# Side-chain edits in a nanobody against an AlpA family regulator

The target is an AlpA family phage regulatory protein from Burkholderiaceae, possibly a single domain of it. The site combines an extended stretch near its N-terminus with a largely nonpolar surface formed by helices and a loop.

Target sequence: MAANTTSAQSIAQAPTTPPQALPLDGYSRWQNLKTFVPLSRESIRLREIAGRFPRRVQLGSQRCIAWPNREIHRWLSDPANYRAEV

Starting nanobody (VHH) sequence: QWQLVESGGGLVQAGGSLRLSCTASGFTSSTYYIGWYRQTAGNEREWVALIFKSGQIEYADSVKGRFTISRDNAKNTVYLQMNSLKPEDTAVYYCTAIPFTNGEVLLIYWGQGTPVTVSS

The two are predicted to dock like this:
């Protein structure tokens, strides 16, 4: 994984939380996404229904809901024009 | 290398105004978004106002009509004009940005935070 080479390595920063990362591949649960996605949980639900936010998927167990990271990257690139694939 | 420096916080009476500034340095590329989150006591950080790469601006419902975000690209500075302040706006305000990585990992950066207290 070559993506960890950003210039985010801390230099003289005060004791603050390090940057959080969202990988390109894989899936993220809401607890991880809410830092990156500036929407309420309800707004996300409404946008998903309208095809305007990445669709959640169920991973294995009945309570493992997650979103594909690649689609989150696409959405963040242009939220107003994002369209979920059928 | 990325640094976000906030200023402009302080104590203000309800109904008053403040203008927050965030100067960015080390930004050689665009961002997925840049703007402001806030954290009230006992709660998680929540977004307030953001400018996306497309130029689209989004506000949280609780601040619409009262807060205005703007950007001065020549100064690499983002502003948050906060009007009609209410005690519930009391929080630490963080400048926040996600640098554009062209399909690589997303990293979210935070400033140190600038406290805002709105007294009744």

All structures and affinity outcomes here are predictions, with no experimental measurements behind them. Residues are numbered sequentially along each chain, not by an antibody scheme.

In the starting model, the binder's CDR3 pairs backbone to backbone with target Gln20 and Leu22. CDR1, CDR2 and several framework residues cover target Thr35, Phe36, Pro38, Leu76 and Pro79.

Round 1. The combination of F52D in CDR2 with F100R, G103R and E104D in CDR3 is expected to reduce affinity relative to the start. Binder Phe52 rests on target Pro38 and Pro79, whereas Asp52 only grazes Pro79. Neither arginine finds a lasting partner, and Asp104 trades a hydrogen bond to target His73 for backbone pairing with Leu24. Replacing a ring with a charge beside the prolines is a plausible cost, but no edit is isolated.

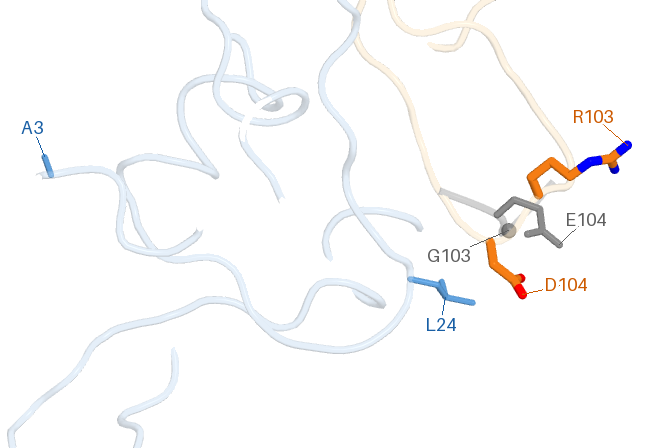
E104D and G103R near target Ala3 and Leu24, with old side chains in gray, new ones in orange and target residues in blue. Each close-up shows one of several predicted models, with close polar atoms joined by dashes; the discussion ignores those that don't recur across predictions.

Round 2. Together, F52G, V105T, L106I and I108Y are expected to reduce affinity sharply. The original side chains contact the target's Gln20–Pro23 strand, Phe36, Pro38 and nearby residues. The variant cannot be placed reliably on the target, so its contacts cannot explain the result, and the starting design is kept.

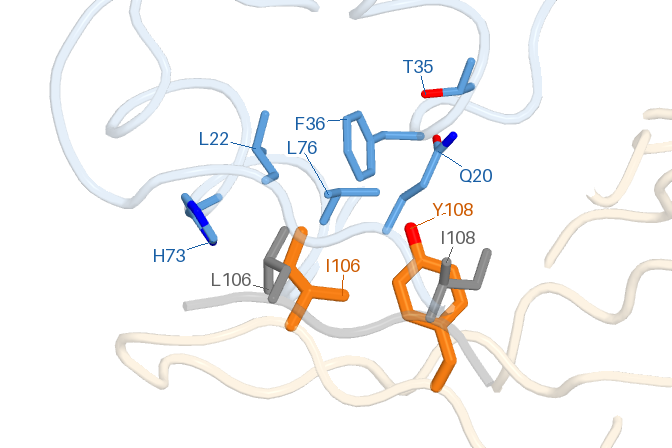
L106I and I108Y with target Gln20, Leu22, Thr35, Phe36, His73 and Leu76.

Round 3. E104T is expected to leave affinity about the same and is not adopted. The backbone of binder Glu104 hydrogen-bonds to target His73, while that of Thr104 pairs with target Leu24. One main-chain bond replaces another, which suggests that this side chain matters little.

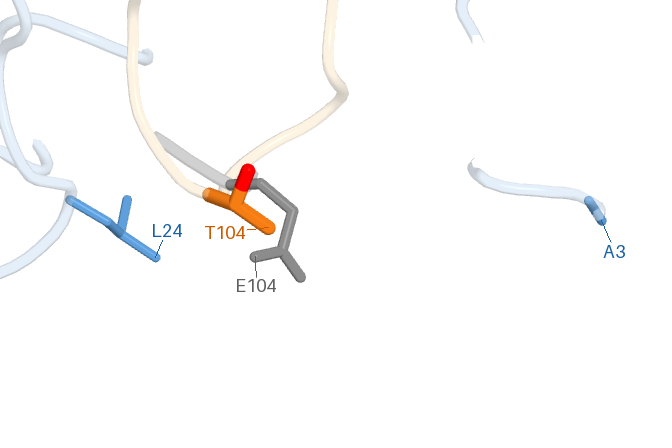
E104T with target Ala3 and Leu24.

Round 4. G103D is expected to reduce affinity. Binder Gly103 brushes target Leu24, and Asp103 makes no stable contact, although the neighboring Glu104 gains a backbone bond to Leu24. The loop may tolerate another negative charge poorly, but the contacts do not establish a cause.

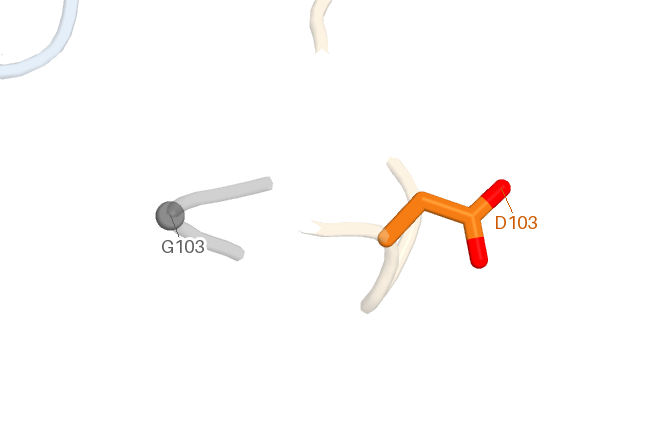
G103D, with the old binder laid onto the new pose and no target residue close enough to draw.

Round 5. I98V, at the base of CDR3, is expected to reduce affinity. Binder Ile98 lies against target Phe36, and valine, one carbon smaller, loses that contact. Binder Val105 also comes off target Leu22. Position 98 appears to need enough nonpolar length to reach the aromatic ring.

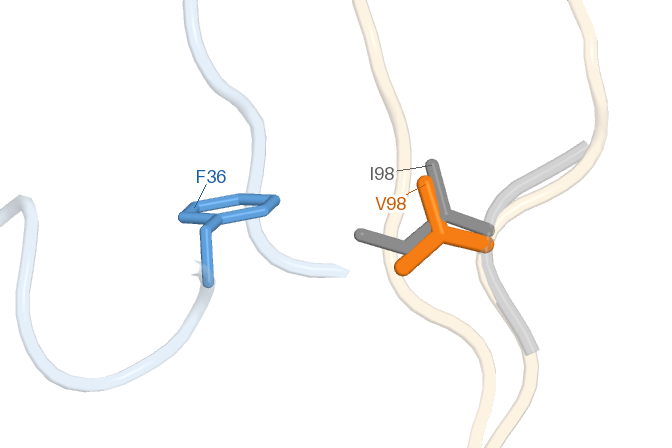
I98V with target Phe36.

Round 6. The CDR3 edit L106F is expected to reduce affinity. Like leucine, Phe106 bonds to the backbone of target Leu22 and sits against Leu22 and His73, and it also reaches Leu76. Elsewhere, binder Trp110 gains a hydrogen bond to target Gln20, while binder Val105 loses contact with Leu22. The added contacts do not account for the decline, though the rigid ring may fit less comfortably beside the strand.

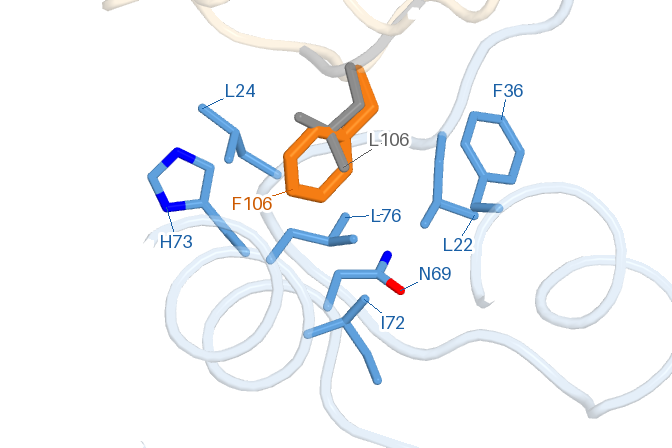
L106F amid target residues including Leu22, Phe36, His73 and Leu76.

Round 7. Further along CDR3, I108V is expected to reduce affinity. Val108 retains the backbone bond to target Gln20 and the contacts with Gln20 and Phe36, but it no longer reaches Thr35 as isoleucine does. The smaller side chain probably leaves this space underfilled.

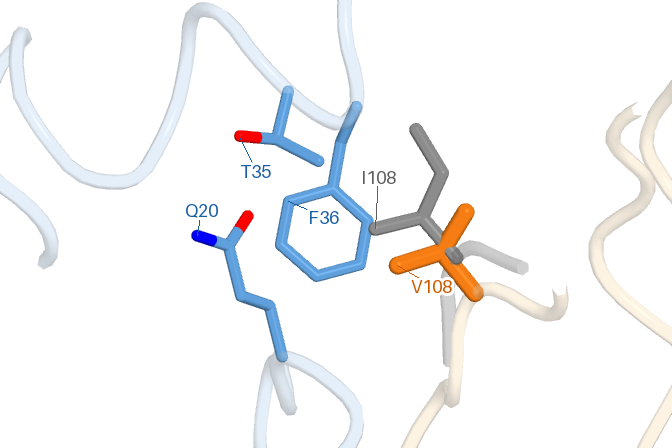
I108V with target Gln20, Thr35 and Phe36.

Round 8. Made together, S30I in CDR1 and E104D, L106I and I108L in CDR3 are expected to reduce affinity, so the start remains the best design so far. Binder position 30 stays out of contact, Asp104 pairs with target Leu24, and Leu108 keeps the contacts of isoleucine. The side chain at 106 leaves target Leu22 for Phe36 and Leu76, and binder Tyr37 loses its hydrogen bond to the backbone of target Thr35. Either loss could matter, and no single edit can be blamed.

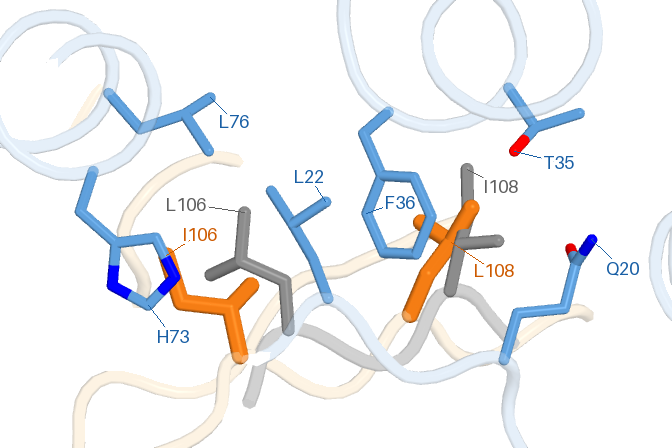
L106I and I108L with target Gln20, Leu22, Thr35, Phe36, His73 and Leu76.

Round 9. Q56L in CDR2 is expected to have little effect on affinity and is not kept. Binder Gln56 hydrogen-bonds to the backbone of target Ala80, whereas leucine only skims Pro79. The bond seems to be worth little, as is common where water can take its place.

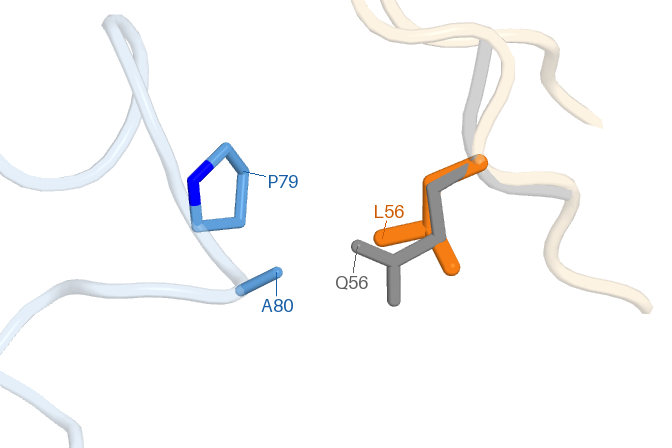
Q56L with target Pro79 and Ala80.

Round 10. E58F, also in CDR2, is expected to enhance affinity greatly, and the variant becomes the best design so far. Binder Glu58 has no lasting contact, but Phe58 settles against target Pro38, Leu39, Trp75 and Pro79. Its neighbors adjust: binder Phe52 gains target Leu76, while binder Tyr33 and Trp47 give up packing against Pro38 and Leu39, respectively. The gain likely comes from burying a hydrophobic patch that suits an aromatic ring and offers little to a carboxylate.

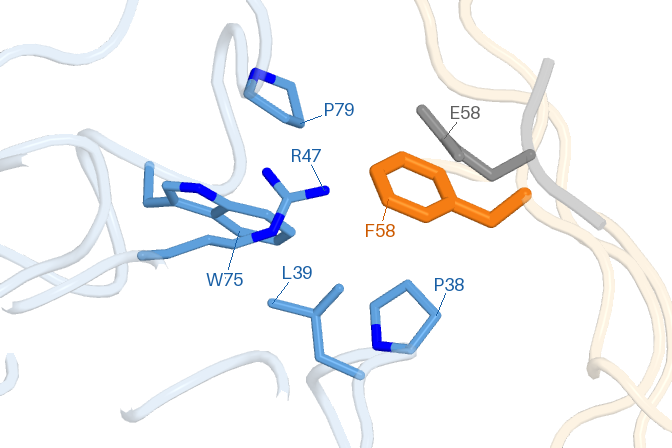
E58F with target Pro38, Leu39, Arg47, Trp75 and Pro79.

Round 11. Added to the Phe58 design, I108L is expected to enhance affinity and is carried forward. Leu108 keeps the backbone bond to target Gln20 and the contacts with Thr35 and Phe36, though it no longer packs against Gln20. Binder framework residues Arg45 and Trp110 now meet target Thr17. The two side chains are the same size, so the different branching may let the target's N-terminal stretch lie closer. The same edit is part of the rejected set in round 8, showing that a group's outcome need not apply to each member.

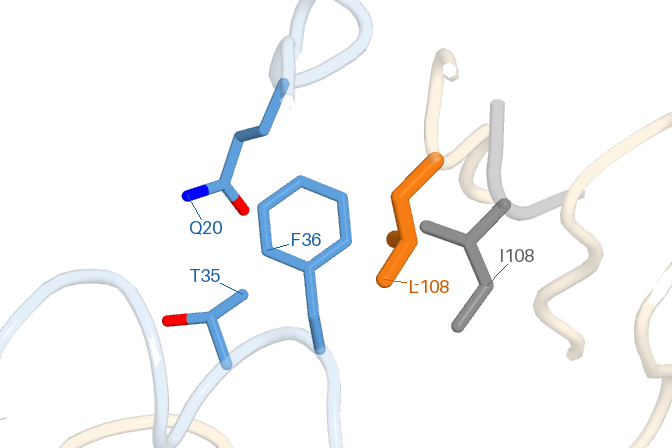
I108L with target Gln20, Thr35 and Phe36.

Round 12. With F100R, affinity is expected to stay about level, and the edit is dropped. Binder Phe100 has no consistent partner, and arginine makes only a glancing contact with target Ser77. Tolerance of such different chemistry suggests that this CDR3 position lies outside the working interface.

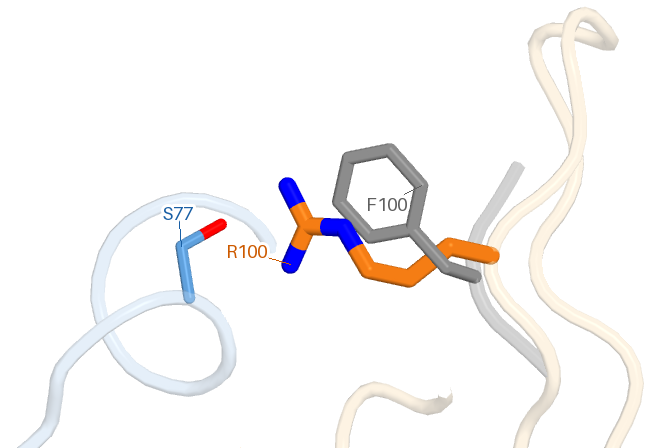
F100R with target Ser77.

Round 13. E104T, now made alongside Phe58 and Leu108, is expected to leave affinity essentially unchanged. Binder Glu104 only brushes target Leu24 and His73 here, while Thr104 pairs with the backbone of Leu24 and rests against it. The closer contact brings no evident benefit, and glutamate stays.

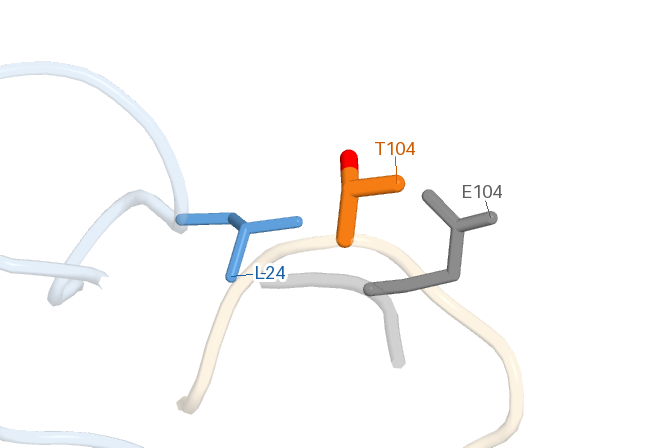
E104T beside target Leu24, with the old binder laid onto the new pose.

Round 14. The set S30E, Q56I, I98L and G103R is expected to enhance affinity, and all four edits enter the best design so far. Binder Leu98 keeps the contact with target Phe36 and extends to Leu76. Glu30 makes no stable contact, Ile56 gives up the hydrogen bond to target Ala80, and Arg103 only grazes target Leu24 and His73. Fuller nonpolar packing at position 98 would agree with round 5, but its share cannot be separated from the others.

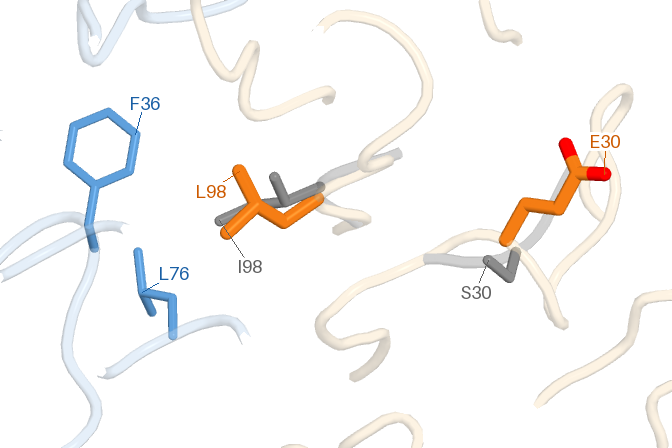
I98L and S30E, with target Phe36 and Leu76.

Round 15. E104P is expected to be about neutral for affinity and is not retained. Glutamate and proline both pair with the backbone of target Leu24. Proline has no amide hydrogen, so the bond presumably uses the binder's carbonyl, which any residue can supply.

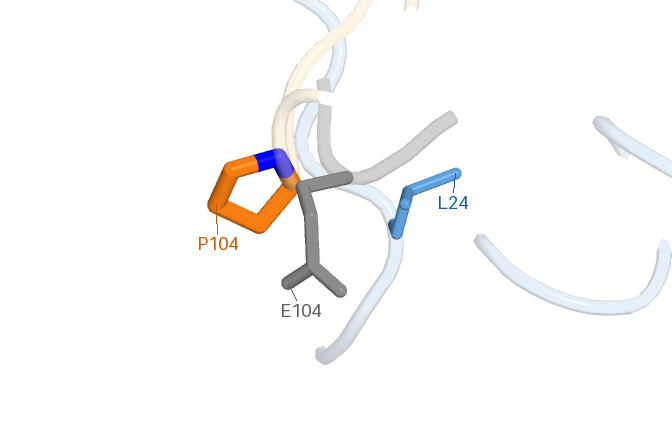
E104P with target Leu24.

Round 16. L108Y is expected to reduce affinity by a wide margin. Tyr108 contacts target Thr35 and Phe36 and hydrogen-bonds to their backbone, but it loses leucine's main-chain pairing with Gln20. Binder Arg45, Tyr109 and Val105 also lose interactions with target Thr17, Pro19 and Pro23, respectively. The bulky ring appears to pry CDR3 from the target strand, a cost that new contacts by binder Tyr32 and Ile56 do not offset.

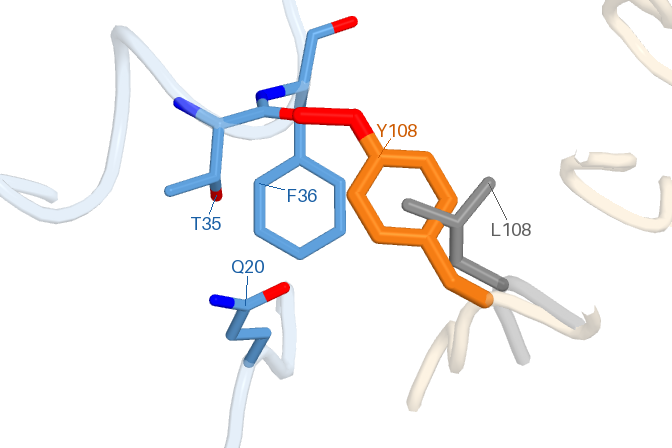
L108Y with target Gln20, Thr35 and Phe36, the old binder being laid onto the new pose.

Round 17. In CDR1, E30R is expected to reduce affinity. Neither residue holds a contact with the target, yet binder Arg45 and Trp110 lose interactions with target Thr17, and binder Tyr109 leaves target Pro19. An indirect effect of reversing the charge is possible, but local contacts offer no explanation.

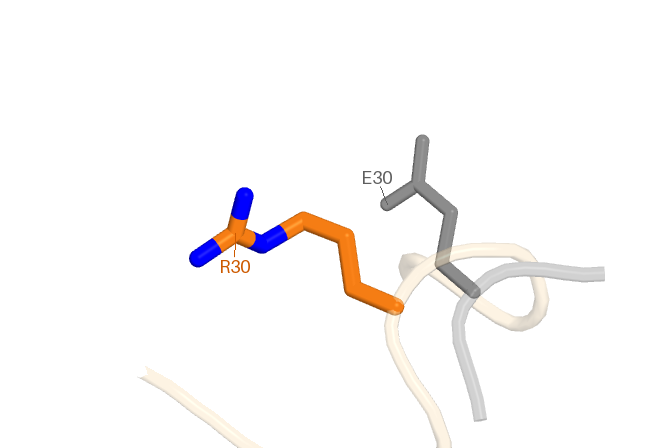
E30R, with no target residue close enough to draw.

Round 18. L106K is expected to reduce affinity severely. Lys106 keeps the backbone bond to target Leu22 and the contact with His73, but loses leucine's packing against Leu22. The binder shifts on the target, and its links from Arg45 to Thr17 and from Tyr109 to Pro19 are lost, although its Tyr32 and Ile56 gain contacts. A charged amine is probably costly in this largely nonpolar space.

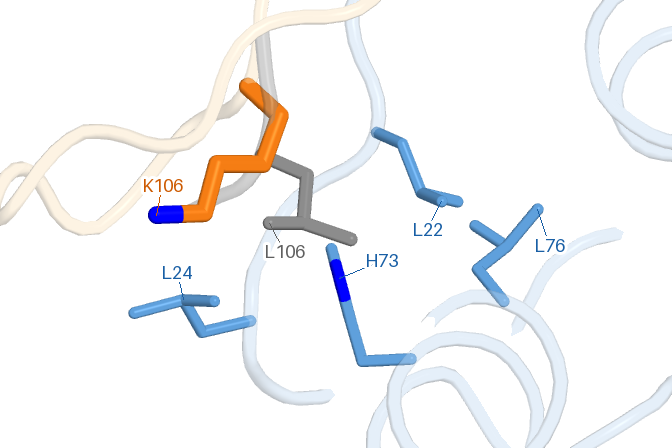
L106K with target Leu22, Leu24, His73 and Leu76.

The best design overall comes from round 14 and carries S30E, Q56I, E58F, I98L, G103R and I108L. Its interface is modelled with confidence, and its predicted affinity is far above that of the start.

Final sequence: QWQLVESGGGLVQAGGSLRLSCTASGFTSETYYIGWYRQTAGNEREWVALIFKSGIIFYADSVKGRFTISRDNAKNTVYLQMNSLKPEDTAVYYCTALPFTNREVLLLYWGQGTPVTVSS

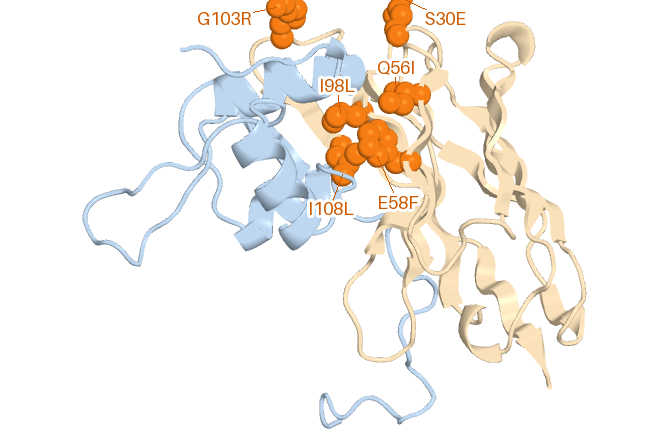
The final complex, with the target in pale blue, the binder in pale orange and the side chains that differ from the start as orange spheres.

Against this target, the predictions favor a binder that covers the patch around Pro38, Leu39, Trp75 and Pro79 with aromatic rings. Binder Phe58 gives the clearest gain, with Phe52 beside it. They also favor a CDR3 whose backbone pairs with target Gln20, Leu22 and Leu24, anchored by medium-sized aliphatic side chains: leucine at 106 and 108, and leucine or isoleucine at 98. Binder Tyr33 and Tyr37 add hydrogen bonds to the target backbone and Glu44 forms a salt bridge with target Lys34, though these positions are untested. Binder positions 56, 100 and 104 tolerate the single edits tried.

The predictions argue against valine at binder positions 98 and 108, aromatic bulk at 106 and 108, and lysine at 106. For less clear reasons, they also disfavor Asp103 and Arg30. Filling the target's nonpolar surfaces without disturbing the strand pairing appears to matter more than adding side-chain hydrogen bonds.